Side-chain substitutions in a nanobody against a bacterial cupin

The target, a quercetin dioxygenase-like cupin family protein: MTLGVRRQIMGYDGQVMMVKVWFQKGAEGYMHEHFHSQCSYVASGKFQVTVNGKMKVLSGGDGFYVEPDQLHGLICLEEGVVVDFFSPMRTDFLQTEA

The starting nanobody, 118 residues long: QVQLQESGGGLVQAGGSLRLSCAASGTTFSIDFTGWYRQAPGKERELVAGISKSDRTIYADSVKSRFTISRDNAKNTVYLQMNSLKPEDTAVYYCAAVLPSNPYQAYWGQGTQVTVSS

Co-folded model of the target and the binder:
Amino acid sequence: MTLGVRRQIMGYDGQVMMVKVWFQKGAEGYMHEHFHSQCSYVASGKFQVTVNGKMKVLSGGDGFYVEPDQLHGLICLEEGVVVDFFSPMRTDFLQTEA
Amino acid sequence: QVQLQESGGGLVQAGGSLRLSCAASGTTFSIDFTGWYRQAPGKERELVAGISKSDRTIYADSVKSRFTISRDNAKNTVYLQMNSLKPEDTAVYYCAAVLPSNPYQAYWGQGTQVTVSS
């Protein structure tokens, strides 16, 4: 478990998965990649988001898209919540939720 | 579990070059991303360069074209070639590894000092 980050699967089937992630200030989603398409919505807070080397600062009401296999990550600038949607589902998250 | 050891730091004059090494041991086959970060006194740690398992790379704008990241899978080692060094590159350089199952946690090395004198 990573300090300052909490994750909850909100719903899924084979075609889609919705995940809610809470971040404390300073917590990171480190750079990584996966084959799943990802749409993300910043529900609250402020985040420095990098997708494919391009950096933006996003806050509540903003969203971003990650194409399959694009390198991406984020840094929490102000405590908040990001909601991630994956297609297809993240089966690796099902094994780590237990 | 992954252990990382940095090496190759030191004192160099402006315009010079250094090559940093990040040697990984443990369950290294699962590393998804290895990044070089730096932290100068009084500043926050920043990502300088990184390389993914699929060889995608990322560079901070301040080091683009001067630094090159590469990987030798046979040695489980990631390198940072730093050319045309400037005094503002002075920092402790850390390598970090990320596993795909938990992108919210990284494994960190102990760091290596790079000092660029004018």

The site centred on the target's loop from Y30 to E33, flanked by loop residues D69 and L71 and a largely nonpolar strand surface that included V5, V21 and F23. The binder's CDR1 and CDR2 lay near E33 and L71, while CDR3 covered Y30 and the strands. Numbering is sequential along each chain, not an antibody scheme. All structures and binding outcomes here were computed, and none has been measured. Each variant was made from and compared with the template, the best design so far, initially the starting nanobody.

The first variant combined R56→N in CDR2 with A106→L in CDR3. R56 had a salt bridge to target E33 and a hydrogen bond to the backbone of target D69, while A106 touched target Y30. Predicted affinity fell sharply. N56 hydrogen-bonded to both partners without the charge, and L106 still met Y30, but binder V98 lost Y30 and binder D32 lost its bond to the E33 backbone. Either substitution could have been responsible.

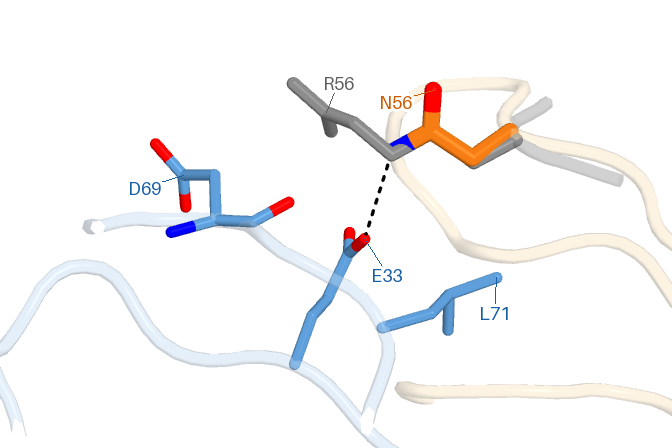
R56→N near target E33, D69 and L71, with the old side chain gray, the new one orange and target residues blue. Throughout, dashed lines are the polar contacts of just the one model drawn; the discussion ignores those that don't recur across predictions.

S52→R replaced a CDR2 serine that lay against target E33 and hydrogen-bonded to it. Following this substitution, modelled binding was greatly reduced. The variant could not be placed reliably on the target. Arginine complements glutamate in charge, but there was probably too little room for it here.

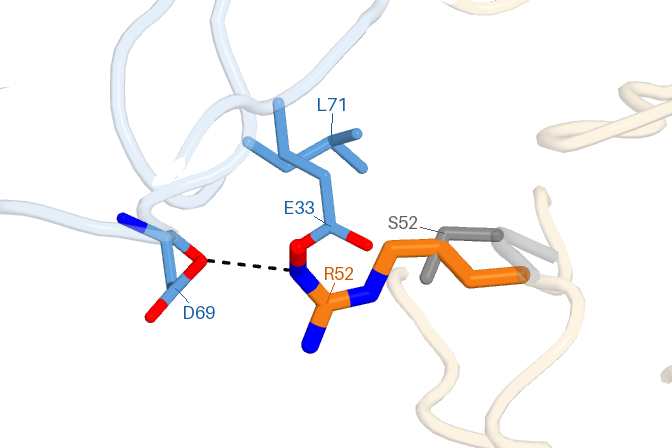
S52→R with target E33, D69 and L71.

F33→Y added a hydroxyl to the CDR1 ring that rested on target M31 and L71. The predicted interaction suffered. Tyrosine kept both contacts, so these did not explain the loss, although a hydroxyl with no bonding partner may be costly beside nonpolar side chains.

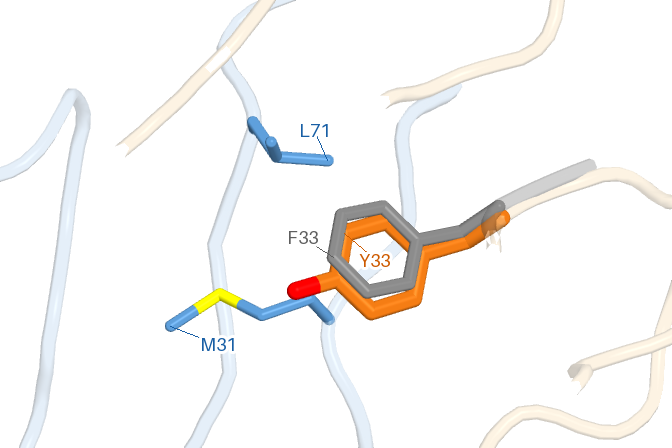
F33→Y with target M31 and L71.

P103→L changed a CDR3 proline that touched target H32 and made a backbone-to-backbone hydrogen bond with target Y30. The variant was predicted to keep its affinity. Leucine preserved both interactions, though binder D32 lost its bond to target E33. A main-chain bond can survive a change of side chain, which probably explains the tolerance.

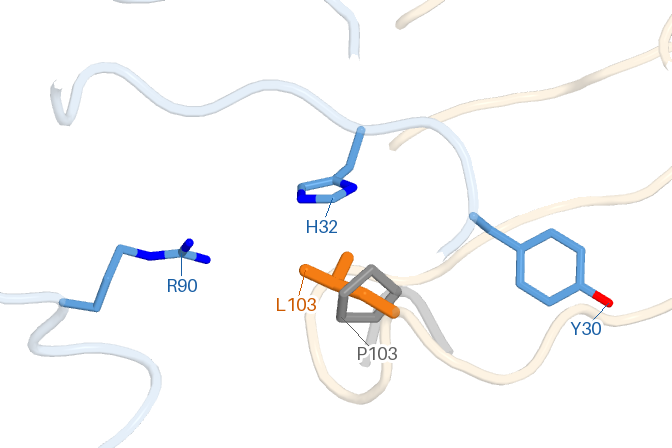
P103→L with target Y30, H32 and R90.

Y104→T shortened a CDR3 residue whose ring spread across target T2, V5, V21, F23 and G29. Computed affinity was reduced. Threonine hydrogen-bonded to T2 and touched V5 but no longer reached the others. Lost nonpolar contact may have contributed, though one substitution could not show that the ring was required.

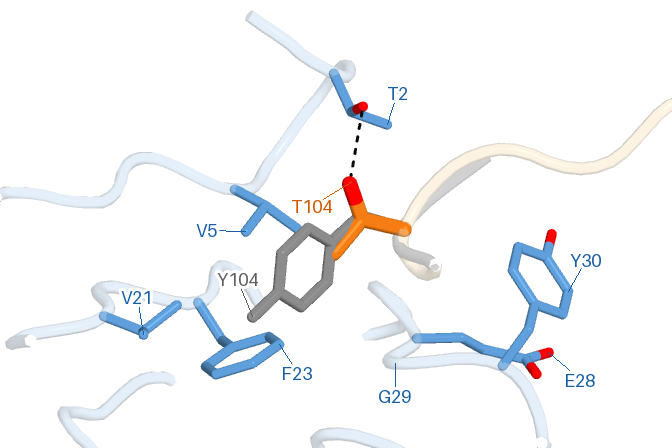
Y104→T with target T2, V5, V21, F23 and G29.

R56→K and Y104→K came together, altering the arginine that bound target E33 and D69 and the tyrosine on the target's strands. Following the pair, predicted binding was much weaker. K56 retained the salt bridge and backbone bond, whereas K104 gave up the tyrosine's contacts and lay against the like-charged target R7. Binder D32 and N102 also lost hydrogen bonds. Repulsion from R7 was a plausible cause, but neither lysine was tested alone.

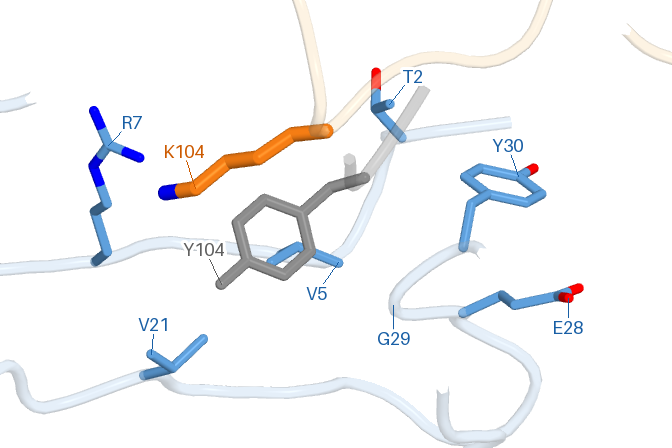
Y104→K with target V5, R7 and V21.

D32→N altered a CDR1 aspartate that hydrogen-bonded to the backbone of target E33 while sitting near its negative side chain. The modelled interaction benefited. Asparagine kept the bond and settled against target H32 and E33. An amide is nearly the same shape as a carboxylate but is neutral, so it probably relieved repulsion at little structural cost. This variant became the template.

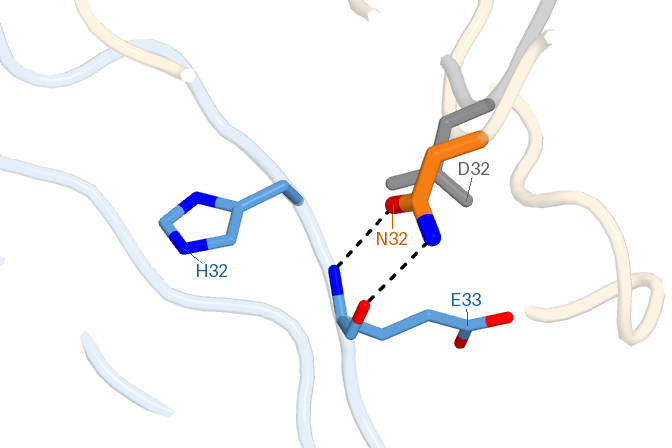
D32→N with target H32 and E33.

S54→R replaced a CDR2 serine that bonded to target E33 through both backbone and hydroxyl. The variant's expected affinity stayed about level. R54 kept the backbone bond and formed a salt bridge with target D69, but the hydroxyl bond disappeared and binder R56 lost its hold on D69. The gains and losses apparently cancelled, and serine stayed.

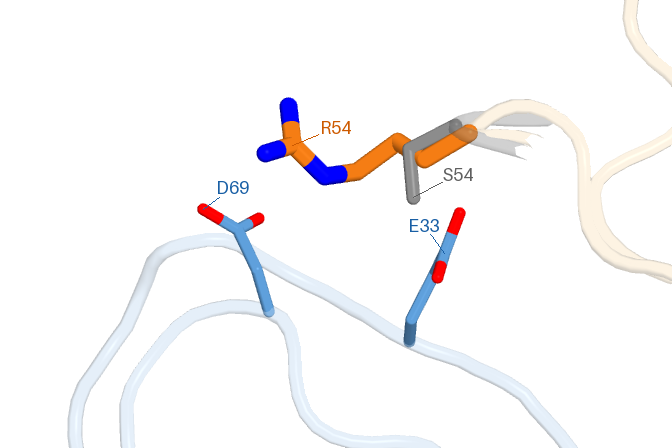
S54→R with target E33 and D69.

Y104→S put a small polar residue in place of the ring covering target V5, V21 and F23. Predicted affinity was essentially unchanged. Serine touched only V5, so the contacts did not explain why it was tolerated when threonine was not. The template now carried N32, which may have mattered, but in this setting the ring appeared dispensable.

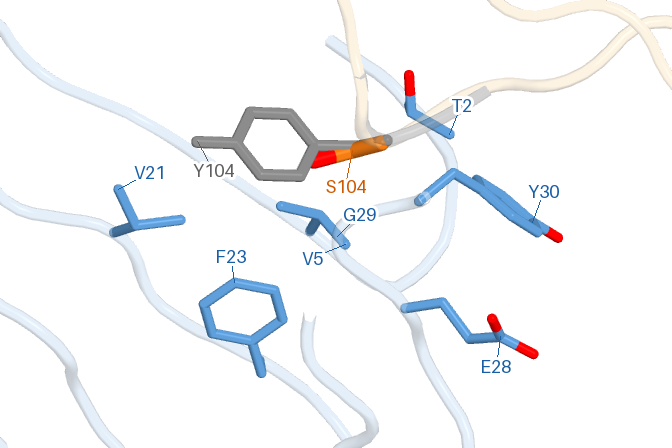
Y104→S with target T2, V5, V21 and F23.

R56→D reversed the charge of the residue that paired with target E33 and touched target D69 and L71. Following the reversal, computed binding was about the same. Aspartate kept only the L71 contact and sat near the like-charged E33, while binder framework residue R45 gained a salt bridge to target E28. That new pair may have compensated. In any case, a positive charge at binder position 56 did not appear essential.

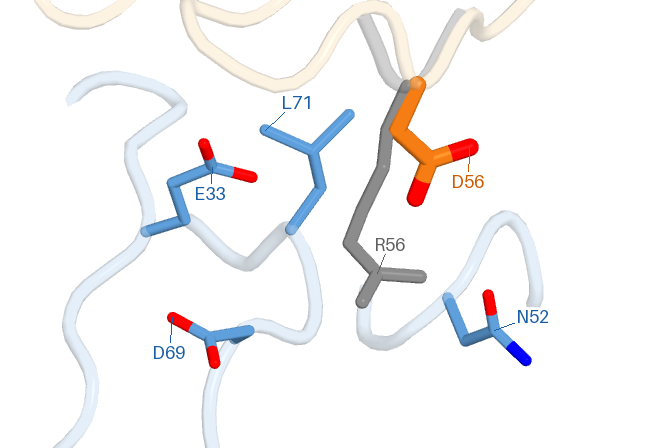
R56→D with target E33, D69 and L71.

V98→M lengthened a CDR3 side chain lying against target Y30. The interaction was predicted to suffer. Methionine still met Y30 and gained no new partner. The contacts gave no clear reason, though a flexible chain may fit there less well than compact valine.

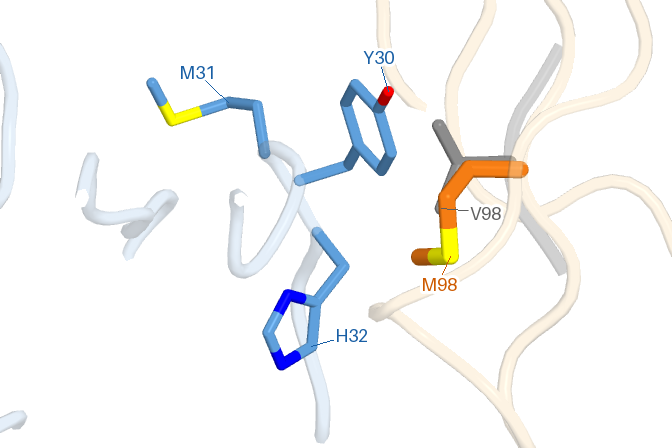
V98→M with target Y30, M31 and H32.

F33→E exchanged the binder's ring on target M31 and L71 for an acid. The variant lost a great deal of predicted affinity, and no dependable binding arrangement emerged. A carboxylate would probably be poorly solvated against these nonpolar residues and could also be repelled by the target's own E33.

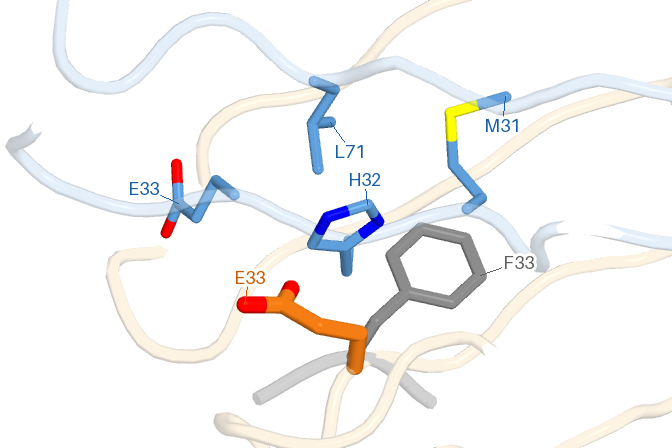
F33→E with target M31, H32, E33 and L71.

S54→R was then paired with A106→P, changing the serine bonded to target E33 and the alanine beside target Y30. Modelled affinity hardly moved. R54 again took target D69 from binder R56. Proline stayed against Y30, binder framework residue Y37 joined it there, and binder Q105 reached target L3. These additional contacts brought no net gain, and the template was retained.

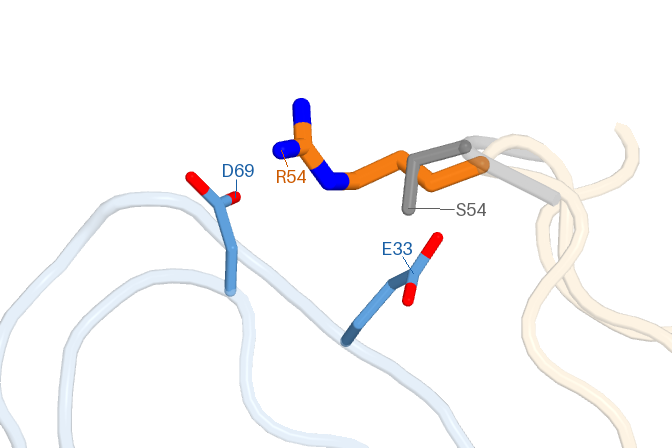
S54→R with target E33 and D69.

S52→L and Y104→L placed leucines where the serine had met target E33 and L71 and the tyrosine had covered the target's strands. Following these substitutions, expected binding dropped steeply, and the model found no convincing placement. Crowding at binder position 52 would agree with the arginine result, but a contribution from L104 could not be excluded.

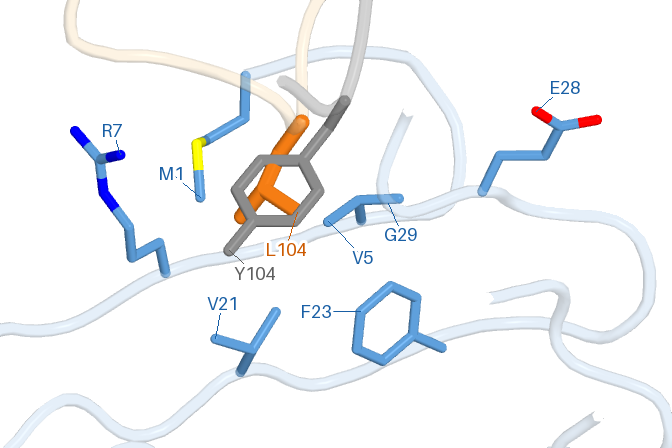
Y104→L with target V5, R7, V21 and F23.

K53→H and R56→Y changed neighbours in CDR2. K53 only grazed target E33, while R56 engaged target E33, D69 and L71. The computed interaction suffered. Histidine remained peripheral, and tyrosine kept only L71. The lost polar bonds may have mattered, but aspartate had shed them without penalty, so the lack of a compensating salt bridge, the ring's bulk or H53 could also have been involved.

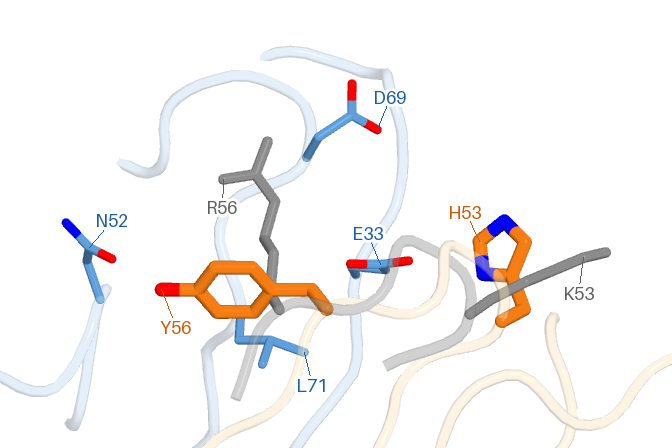
R56→Y and K53→H with target E33, D69 and L71.

P100→A and A106→P removed one CDR3 proline and introduced another. P100 had bonded through its backbone to target R90, and A106 had touched target Y30. The variant gained predicted affinity. Both interactions persisted, and binder Y37 and Q105 again reached target Y30 and L3, while binder R56 left target L71. Those new contacts appeared in both P106 variants, suggesting that proline, which restricts the backbone, helped arrange the loop. Neither substitution was tested alone, so the gain belonged to the pair, which entered the template.

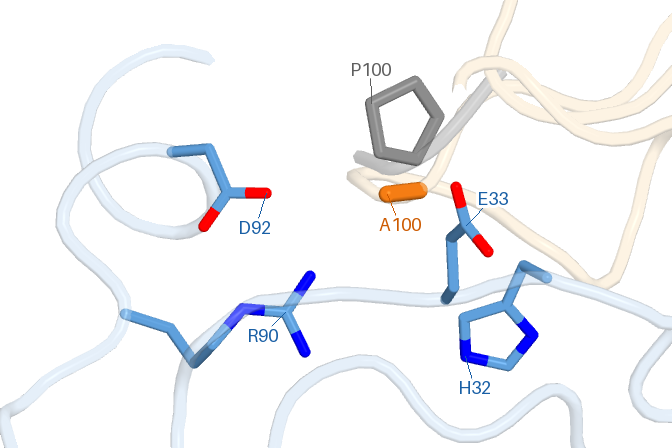
P100→A with target H32, R90 and D92.

F33→V shrank the binder's side chain on target M31 and L71 while keeping it nonpolar. Computed affinity was about unchanged. Valine held M31, and binder I58 picked up the contact with L71. Alongside the tyrosine and glutamate results, this suggested that nonpolar character mattered more than aromaticity, although the templates differed. Phenylalanine was retained.

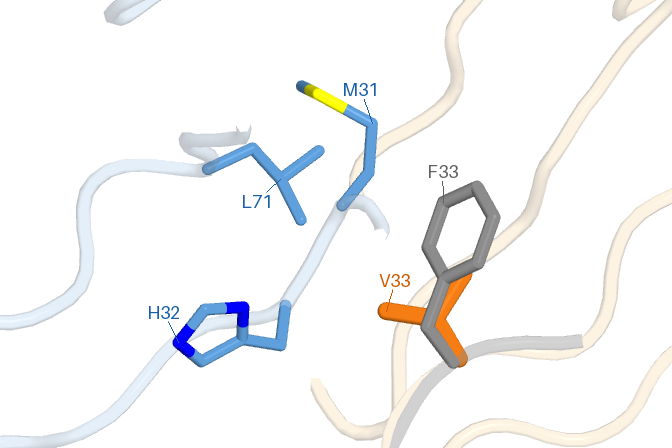
F33→V with target M31, H32 and L71.

The best design overall carried D32→N, P100→A and A106→P. It was predicted to bind far better than the starting nanobody, and its interface was modelled with confidence.

Its sequence: QVQLQESGGGLVQAGGSLRLSCAASGTTFSINFTGWYRQAPGKERELVAGISKSDRTIYADSVKSRFTISRDNAKNTVYLQMNSLKPEDTAVYYCAAVLASNPYQPYWGQGTQVTVSS

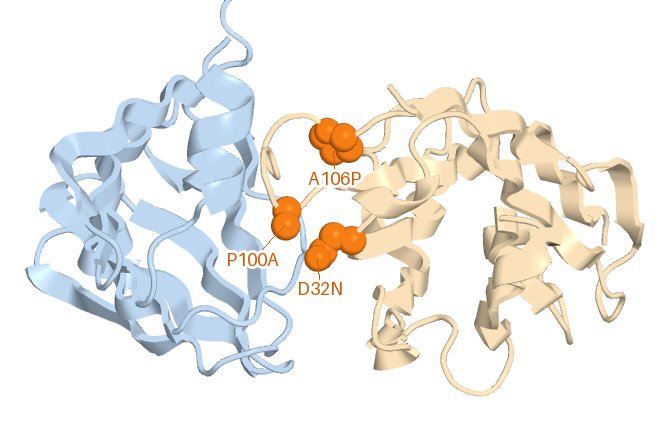
The whole final complex, with the target pale blue, the binder pale orange and the side chains that differ from the start as orange spheres.

Around target E33, the predictions favored neutral hydrogen-bonding side chains: asparagine rather than aspartate at binder position 32, and a small serine at 52. Binder positions 54 and 56 also bonded to E33 but were more forgiving, and a salt bridge there did not guarantee a gain. Target M31 and L71 were best served by a nonpolar residue, phenylalanine or valine, at binder position 33.

Target Y30 was the other centre of the interface, contacted by binder Y37, V98, P106 and W108 and bonded to the backbone at 103, where proline or leucine served. The predictions favored valine over methionine at 98, and A100 together with P106. Binder Y104 covered the target's nonpolar strands, although serine could replace it in the N32 template. They argued against bulk at binder position 52, a hydroxyl or acid at 33 and, less certainly, threonine at 104 or a positive charge there beside target R7.